Biochemist: The target is a bacterial EthD domain-containing protein: MLKFMVVVYRRADLTPEQFRRHFEQVHGPLAKKLPGLRRYVQNYVGADSSRESPGWDAIVELYFDDRAAMEAAWESAEGAASDADLPEFADMARTTWSVVEEVGVLP

The starting nanobody is: QVQLVESGGGMVQPGGSLRLSCAASGFTVMDYRMSWVRRAPGKGPEWVSDIAGKGGDTYYADSVKGRFTISRDNAKNTLYLQMNSLKPEDTALYYCVKYNLFLSPEGWSWGQGTQVTVSS

Predicted structure:
Amino acid sequence: MLKFMVVVYRRADLTPEQFRRHFEQVHGPLAKKLPGLRRYVQNYVGADSSRESPGWDAIVELYFDDRAAMEAAWESAEGAASDADLPEFADMARTTWSVVEEVGVLP
Amino acid sequence: QVQLVESGGGMVQPGGSLRLSCAASGFTVMDYRMSWVRRAPGKGPEWVSDIAGKGGDTYYADSVKGRFTISRDNAKNTLYLQMNSLKPEDTALYYCVKYNLFLSPEGWSWGQGTQVTVSS
Repeated sequence: MLKFMVVVYRRADLTPEQFRRHFEQVHGPLAKKLPGLRRYVQNYVGADSSRESPGWDAIVELYFDDRAAMEAAWESAEGAASDADLPEFADMARTTWSVVEEVGVLP
Repeated sequence: QVQLVESGGGMVQPGGSLRLSCAASGFTVMDYRMSWVRRAPGKGPEWVSDIAGKGGDTYYADSVKGRFTISRDNAKNTLYLQMNSLKPEDTALYYCVKYNLFLSPEGWSWGQGTQVTVSS
């Protein structure tokens, strides 16, 4: 299982509510069509009065069987459609991504 | 099979014009972000211009703004770069590229390039 993560920053001209609505209702349906995608999770910054904002607005987790499956998803027409939608809600200058190594310290 | 074939390069004097073409097969050009990238002798790749798949918005490097125009013909599945007011510093091998946001450049689809030489 290979995990890919995207740290998403909201476009400055959107409210958190507009960002979340588009991400959930427009982007989510596009992204879930990716071929070979096993799991897709959108993690939004939650209410936490004891902490300052972390700066980012969401972290996305995507799971694939392996690198070949993930790269095929990026190359697909569904991948192109999903990528083309990112600028509608994400600050593309600040948003970053990577393959990650998941280490289960507590199973 | 994705294939990109560039043409239209050549030798031109400073101030001249050339139009580059990129014939694409194996995919529909208008569905993807397409790019022109150039490589001058002894230098690394330099991004020149993009055309967005959806909406067709265009973007240019500062060094070419106002001189170069990217376009596409969806019926011919072909990408173009109109290059005007050419300068010696535009001398390079020009590649047509099927861009991908999440792949490294090695995973993108590249044409073999067409040479543009601007000299007196």

Structural biologist: Every structure here, and every gain, loss or lack of change in binding, is computed rather than measured.

Biochemist: Numbering sequentially along each chain, what happens with D31F and F102V in the nanobody?

Structural biologist: D31, in CDR1, only grazes the target's A80, while F102, in CDR3, sits against its F4, V6, W74, D83 and W97. The variant is predicted to bind far more weakly than the starting design, our current lead. No reliable pose emerges. Valine may be too short to replace the ring, though the two edits aren't separated.

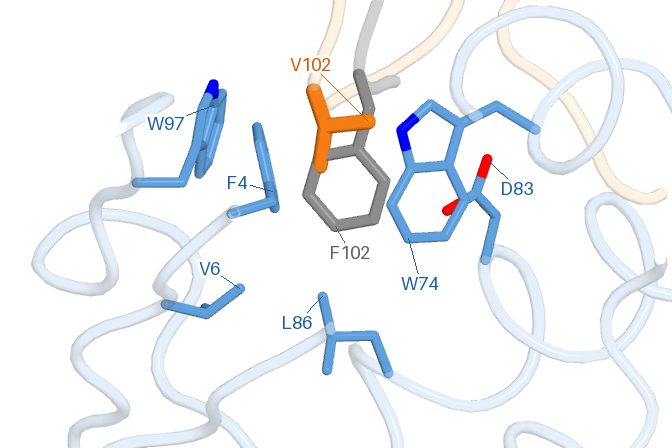
F102V, with the old side chain in gray, the new in orange, and target residues including F4, W74 and W97 in blue. The close-ups each come from a single predicted structure, whose polar contacts are dashed; some don't hold up in repeat predictions, and the text doesn't count them.

Biochemist: What about N100G with L101I, both in CDR3?

Structural biologist: N100 rests on the target's W74 and hydrogen-bonds to its backbone; L101 meets target residues D83, M92 and W97. The modelled interaction gets much weaker, with no dependable pose. Glycine may loosen the loop, and isoleucine, branching nearer the backbone, may fit poorly.

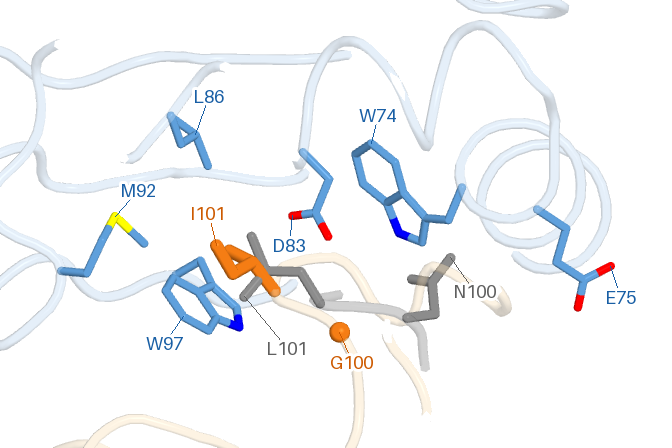
N100G and L101I beside target residues W74, D83, M92 and W97.

Biochemist: And F102Y alone?

Structural biologist: F102 lies in a mostly hydrophobic patch around the target's F4, V6, W74 and W97. With tyrosine, the nanobody is predicted to bind more weakly. Its placement is uncertain, but burying a hydroxyl there could be costly.

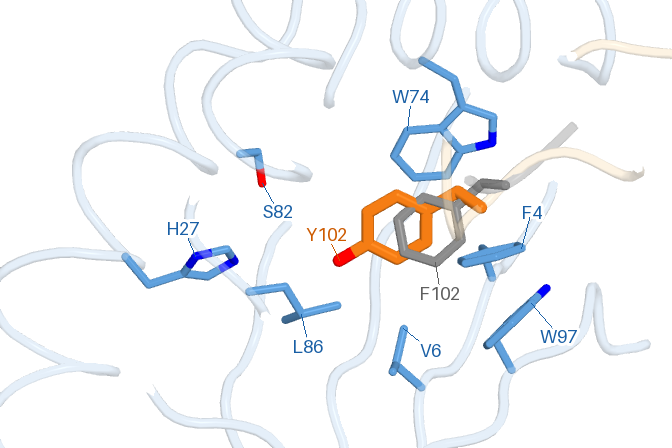
F102Y among target residues F4, V6, W74 and W97.

Biochemist: How does N100S with F102G fare?

Structural biologist: Both original residues touch the target's W74, and F102 also reaches its strands. Predicted binding is far weaker. There is no trustworthy pose, but glycine removes the whole side chain, presumably leaving that patch unfilled.

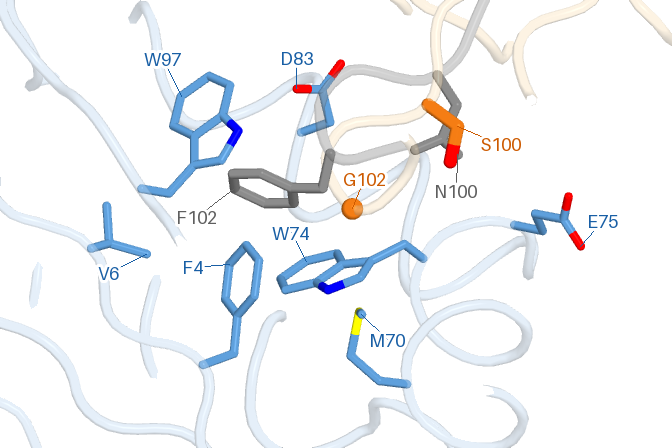
N100S and F102G near target residues F4, W74 and W97.

Biochemist: Suppose we pair Y32F with L101H?

Structural biologist: Y32, in CDR1, leans on the target's A80, and L101 on its D83, M92 and W97. The modelled interaction weakens sharply, and the new contacts are unclear. Histidine may be too polar beside methionine and tryptophan, though losing Y32's hydroxyl could also matter.

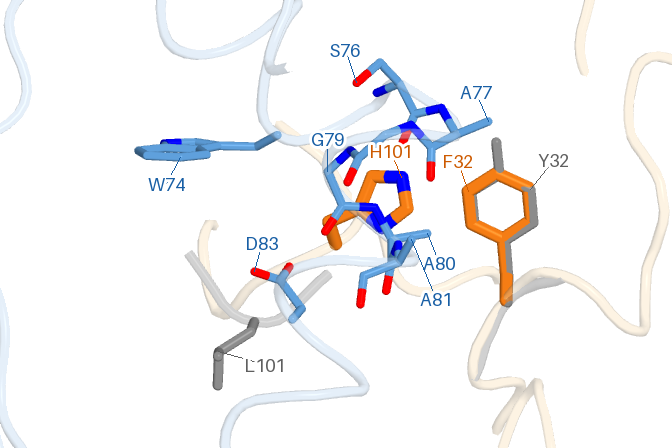
Y32F and L101H laid onto the current lead's pose, near target residues W74, A80 and D83.

Biochemist: What does L103R do?

Structural biologist: L103, in CDR3, lies along the target's helical residues E71, W74 and E75. This variant is predicted to bind much more weakly and has no convincing pose. Two glutamates might seem to invite arginine, but leucine probably suits their carbon stems and the tryptophan ring better.

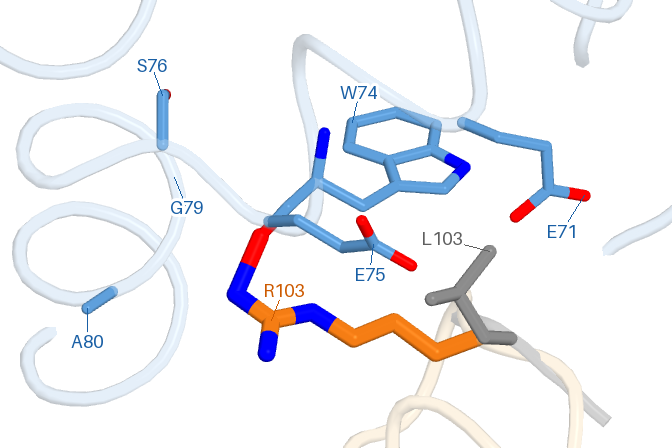
L103R beside target residues E71, W74 and E75.

Biochemist: And D31Y together with F102Y?

Structural biologist: D31 skims the target's A80, and F102 occupies the hydrophobic patch. The modelled interaction gets far weaker, leaving no clear pose. The drop exceeds that for F102Y alone, suggesting that tyrosine at 31 adds a cost here.

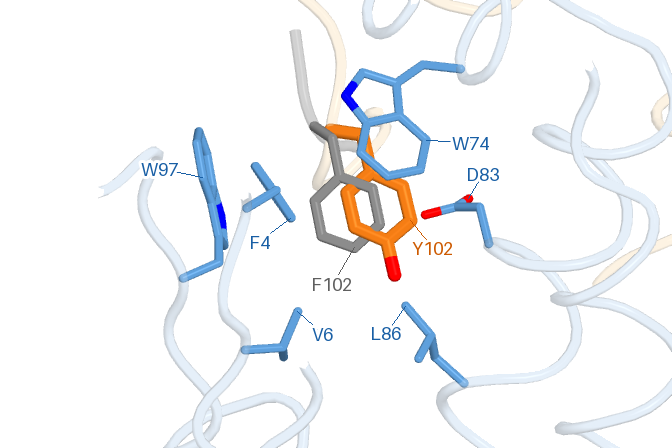
F102Y with target residues F4, W74, D83 and W97.

Biochemist: How about F102R?

Structural biologist: The original ring touches the target's D83 as well as four hydrophobic residues. Arginine makes predicted binding much weaker. No pose is reliable, but the aspartate probably cannot compensate for a charge in such oily surroundings.

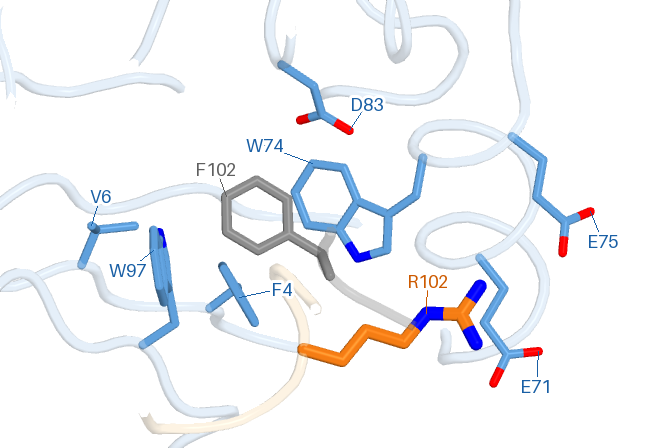
F102R among target residues F4, W74, D83 and W97.

Biochemist: What of F102G with L103S?

Structural biologist: These neighbours share the target's W74, with F102 extending to the strands and L103 along the helix. The variant is predicted to bind far more weakly. It cannot be placed with confidence, plausibly because two hydrophobic anchors vanish together.

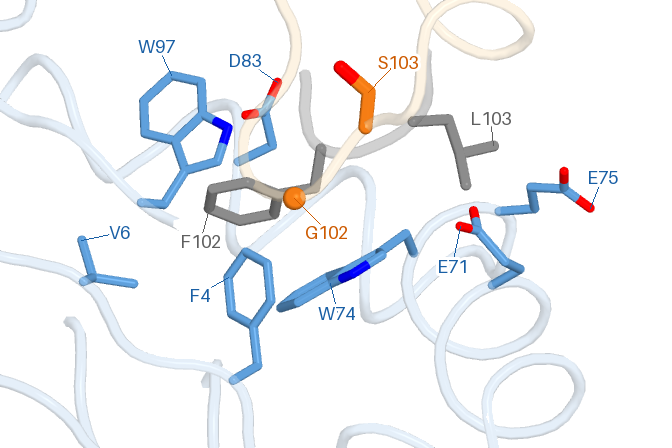
F102G and L103S near target residues F4, E71, W74 and W97.

Biochemist: And N100K with F102G?

Structural biologist: N100 supplies the hydrogen bond to the target's W74, a residue F102 also touches. The modelled interaction is much weaker, without a credible pose. Every pairing with F102G fares similarly, which points to the missing ring, though lysine's share is unknown.

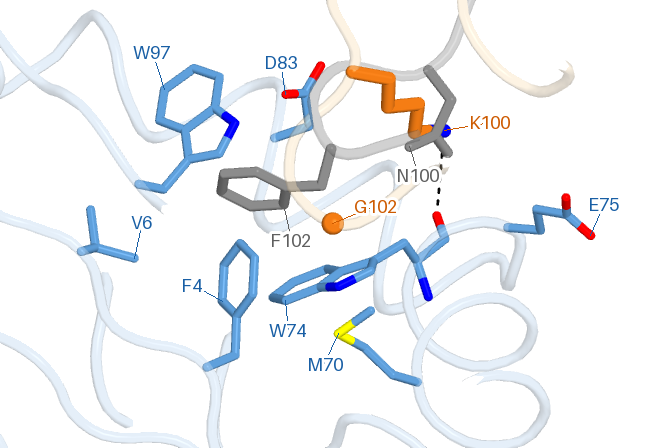
N100K and F102G beside target residues W74, E75 and W97.

Biochemist: What about N100F?

Structural biologist: N100 contacts the target's W74 and bonds to its backbone. This variant is predicted to bind more tightly and becomes the current lead. F100 gives up the hydrogen bond but lies against both W74 and E75 of the target. Broader coverage of the helix seems to outweigh that bond.

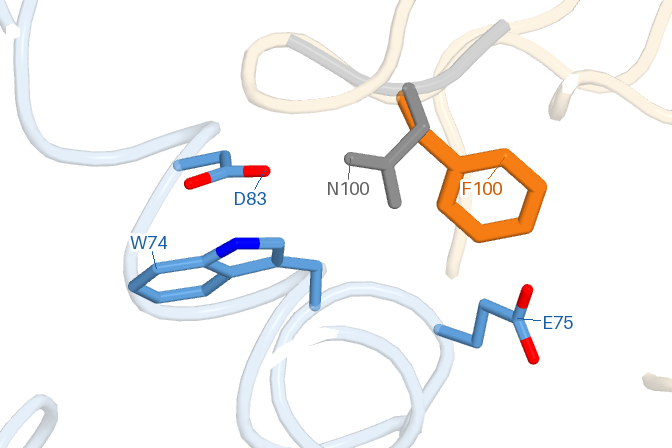
N100F beside target residues W74, E75 and D83.

Biochemist: Keeping F100, what do Y32T and G107K do?

Structural biologist: Y32 now touches the target's S76 and A80 and hydrogen-bonds to its A77 backbone; G107, in CDR3, just brushes its E75. Predicted binding gets weaker. K107 forms a salt bridge with the target's E71, but T32 holds no steady contact, and F102 loses touch with target residues D83 and L86. The bridge apparently cannot repay those losses.

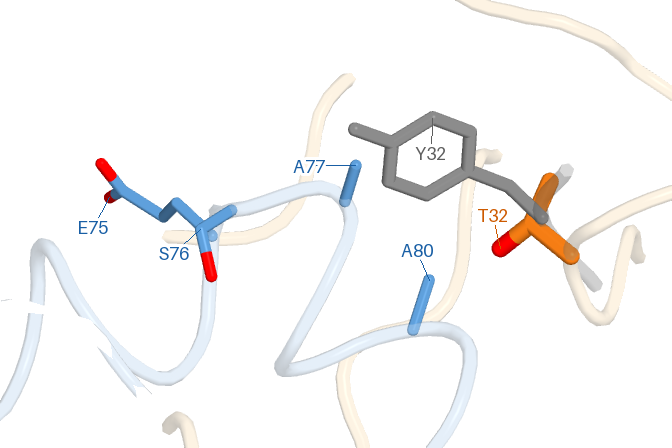
Y32T near target residues S76, A77 and A80.

Biochemist: How do D31P and F102L fare?

Structural biologist: D31 hardly reaches the target's A80, while F102 contacts the hydrophobic patch, including L86 in the current lead. The modelled interaction gets far weaker, with no settled pose. Leucine may lack the ring's reach, or proline may distort CDR1.

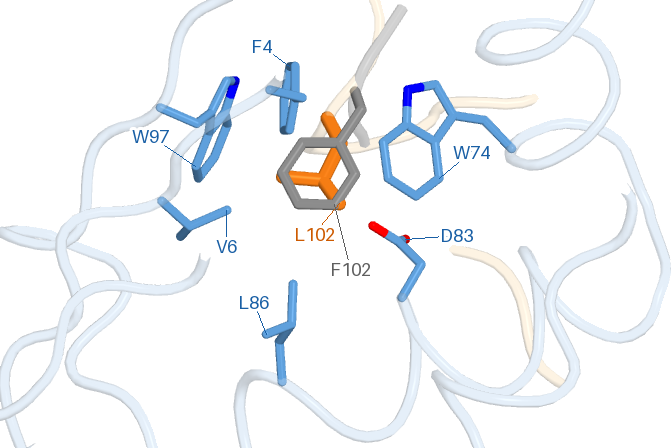
F102L among target residues F4, W74, L86 and W97.

Biochemist: And D57Y, in CDR2?

Structural biologist: D57 makes no lasting contact with the target. The variant is predicted to bind much more weakly. It has no reliable pose, and the contacts don't explain the loss.

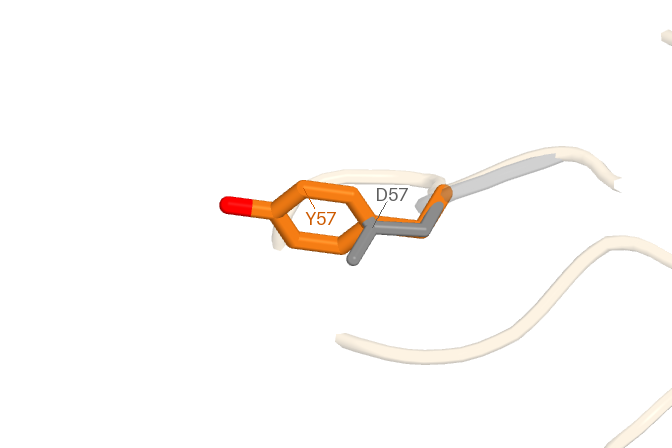
D57Y laid onto the current lead's pose, with no target residue close enough to draw.

Biochemist: What about R33W together with D57Y?

Structural biologist: Neither R33, in CDR1, nor D57 steadily touches the target. The modelled interaction gets stronger, and both edits join the current lead. W33 hydrogen-bonds to the target's D83 backbone and rests on its D83, P87 and M92. Y57 meets the target's R11, P87 and E88, hydrogen-bonding to R11 and E88.

The pose also shifts: the nanobody's K54 and G55 backbones bond to the target's E88, its Y59 reaches M92, and its F102 leaves D83. Since D57Y alone is unfavorable, W33 probably enables an arrangement in which that tyrosine is useful.

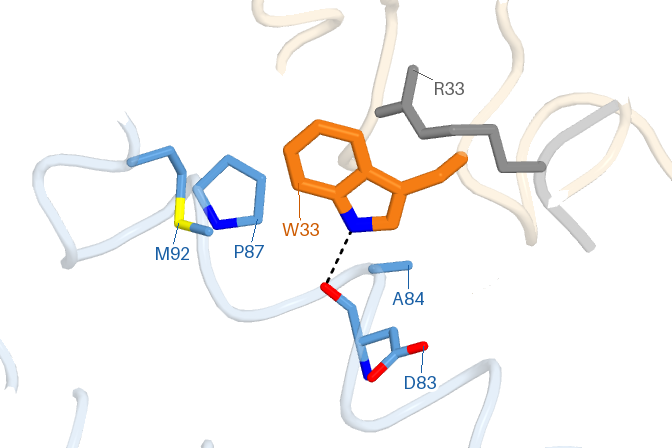
R33W beside target residues D83, P87 and M92.

Biochemist: From there, what happens with Y59V and S104P?

Structural biologist: Y59, in CDR2, touches the target's M92; S104, in CDR3, has no stable contact. The variant is predicted to bind more tightly, so both edits carry forward. Neither new residue steadily touches the target. Y57 picks up the target's M92 but loses its bond to R11, and the K54 and G55 bonds disappear. Proline might stiffen CDR3, or valine make room for Y57, but the contacts don't settle it.

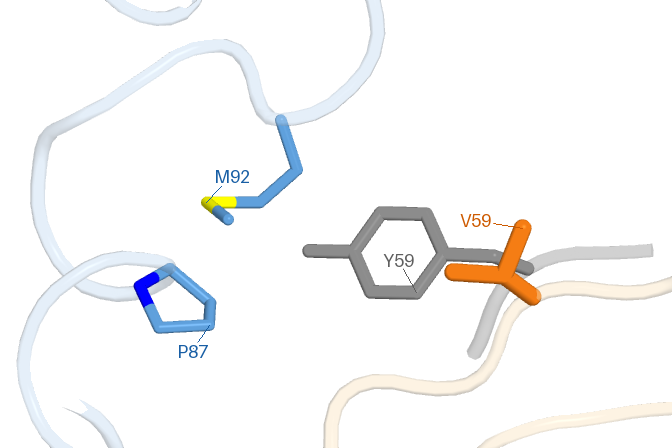
Y59V near target residues P87 and M92.

Biochemist: And A52G with L101A?

Structural biologist: A52, in CDR2, grazes the target's P87. L101 contacts its D83, L86, M92 and W97, with a backbone hydrogen bond to D83. Predicted binding becomes far weaker, and the pose is uncertain. Alanine probably cannot span that surface, although glycine may contribute to the loss.

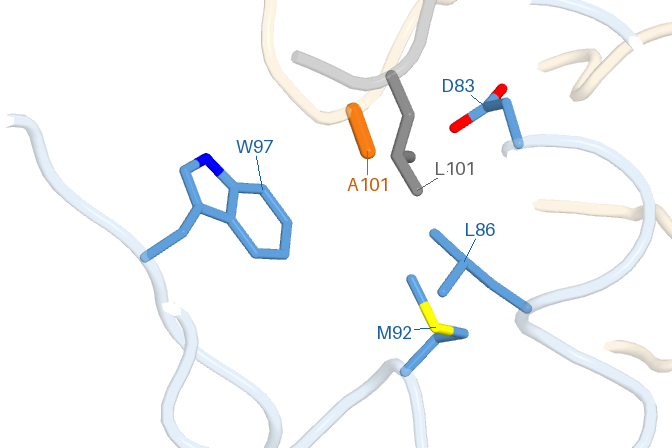
L101A among target residues D83, L86, M92 and W97.

Biochemist: What about F102M with G107K?

Structural biologist: F102 sits against the target's F4, V6, W74 and W97, and G107 skims its E75. The modelled interaction is essentially unchanged, so the current lead stays. M102 keeps all those partners except V6, and K107 forms a salt bridge with the target's E71. However, F100 loses the target's W74, and L101 loses L86 and the bond to D83. Flexible methionine may partly mimic the ring, with the bridge offsetting the losses.

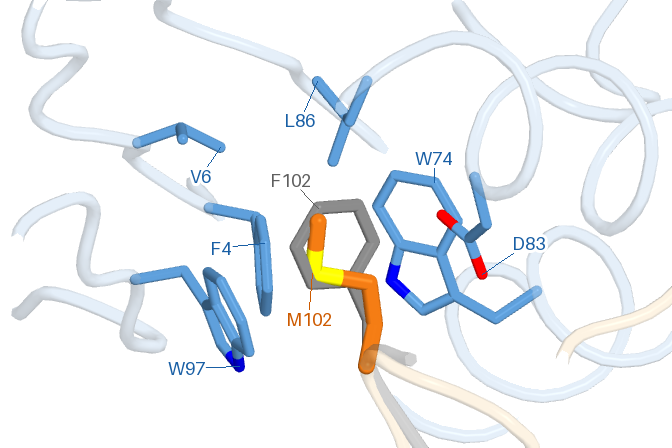
F102M among target residues F4, V6, W74 and W97.

Biochemist: And F100K with F102I?

Structural biologist: F100 covers the target's W74 and E75, and F102 the adjoining hydrophobic patch. This variant is predicted to bind far more weakly, with no dependable pose. Removing both rings probably strips away much of the packing around W74.

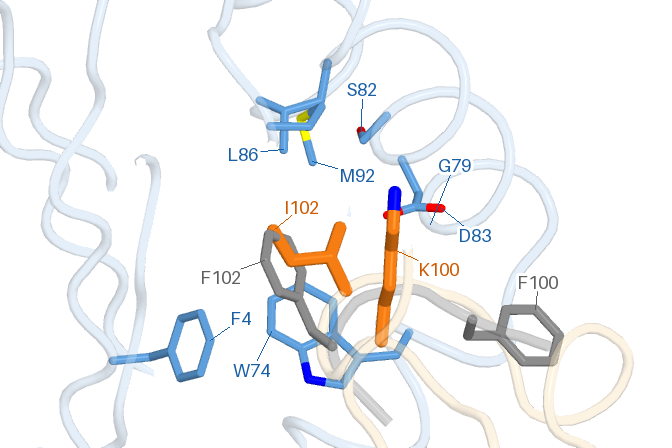
F100K and F102I near target residues F4, W74 and D83.

Biochemist: Which design ranks highest overall?

Structural biologist: The one carrying R33W, D57Y, Y59V, N100F and S104P. It has a confidently modelled interface and is predicted to bind far more tightly than the start. Its sequence is: QVQLVESGGGMVQPGGSLRLSCAASGFTVMDYWMSWVRRAPGKGPEWVSDIAGKGGYTVYADSVKGRFTISRDNAKNTLYLQMNSLKPEDTALYYCVKYFLFLPPEGWSWGQGTQVTVSS

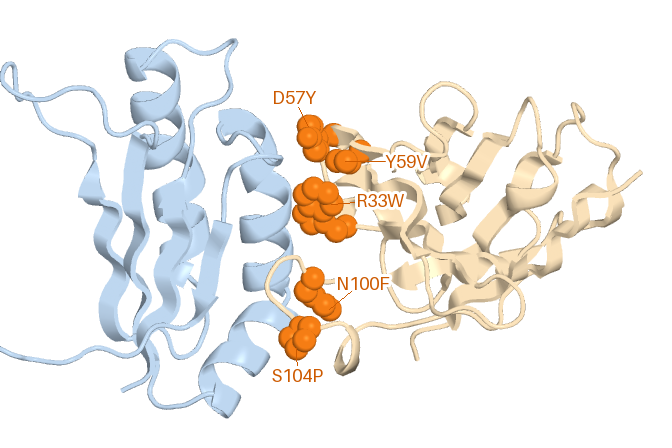
The whole final complex, with the target pale blue, the nanobody pale orange, and side chains that differ from the start as orange spheres.

Biochemist: So what does this target want from a binder?

Structural biologist: The predictions favor a hydrophobic CDR3 core: phenylalanine at 100 against the target's W74 and E75, leucine at 101 against its L86, M92 and W97, phenylalanine at 102 against its F4, V6, W74 and W97, and leucine at 103 along its E71, W74 and E75. Around that core, they favor Y32 on the target's A80, and W33 with Y57 over its P87 and M92. V59 and P104 help as a pair, without steady contacts.

They disfavor arginine at 102 or 103, tyrosine at 102, and Y57 without W33. Variants with small or branched aliphatic residues at 102, or without leucine at 101, also rank poorly, though each carries a second edit. Methionine at 102 is tolerated alongside K107. Despite the site's many acidic residues, the predictions mainly reward well-fitted aromatic and nonpolar side chains.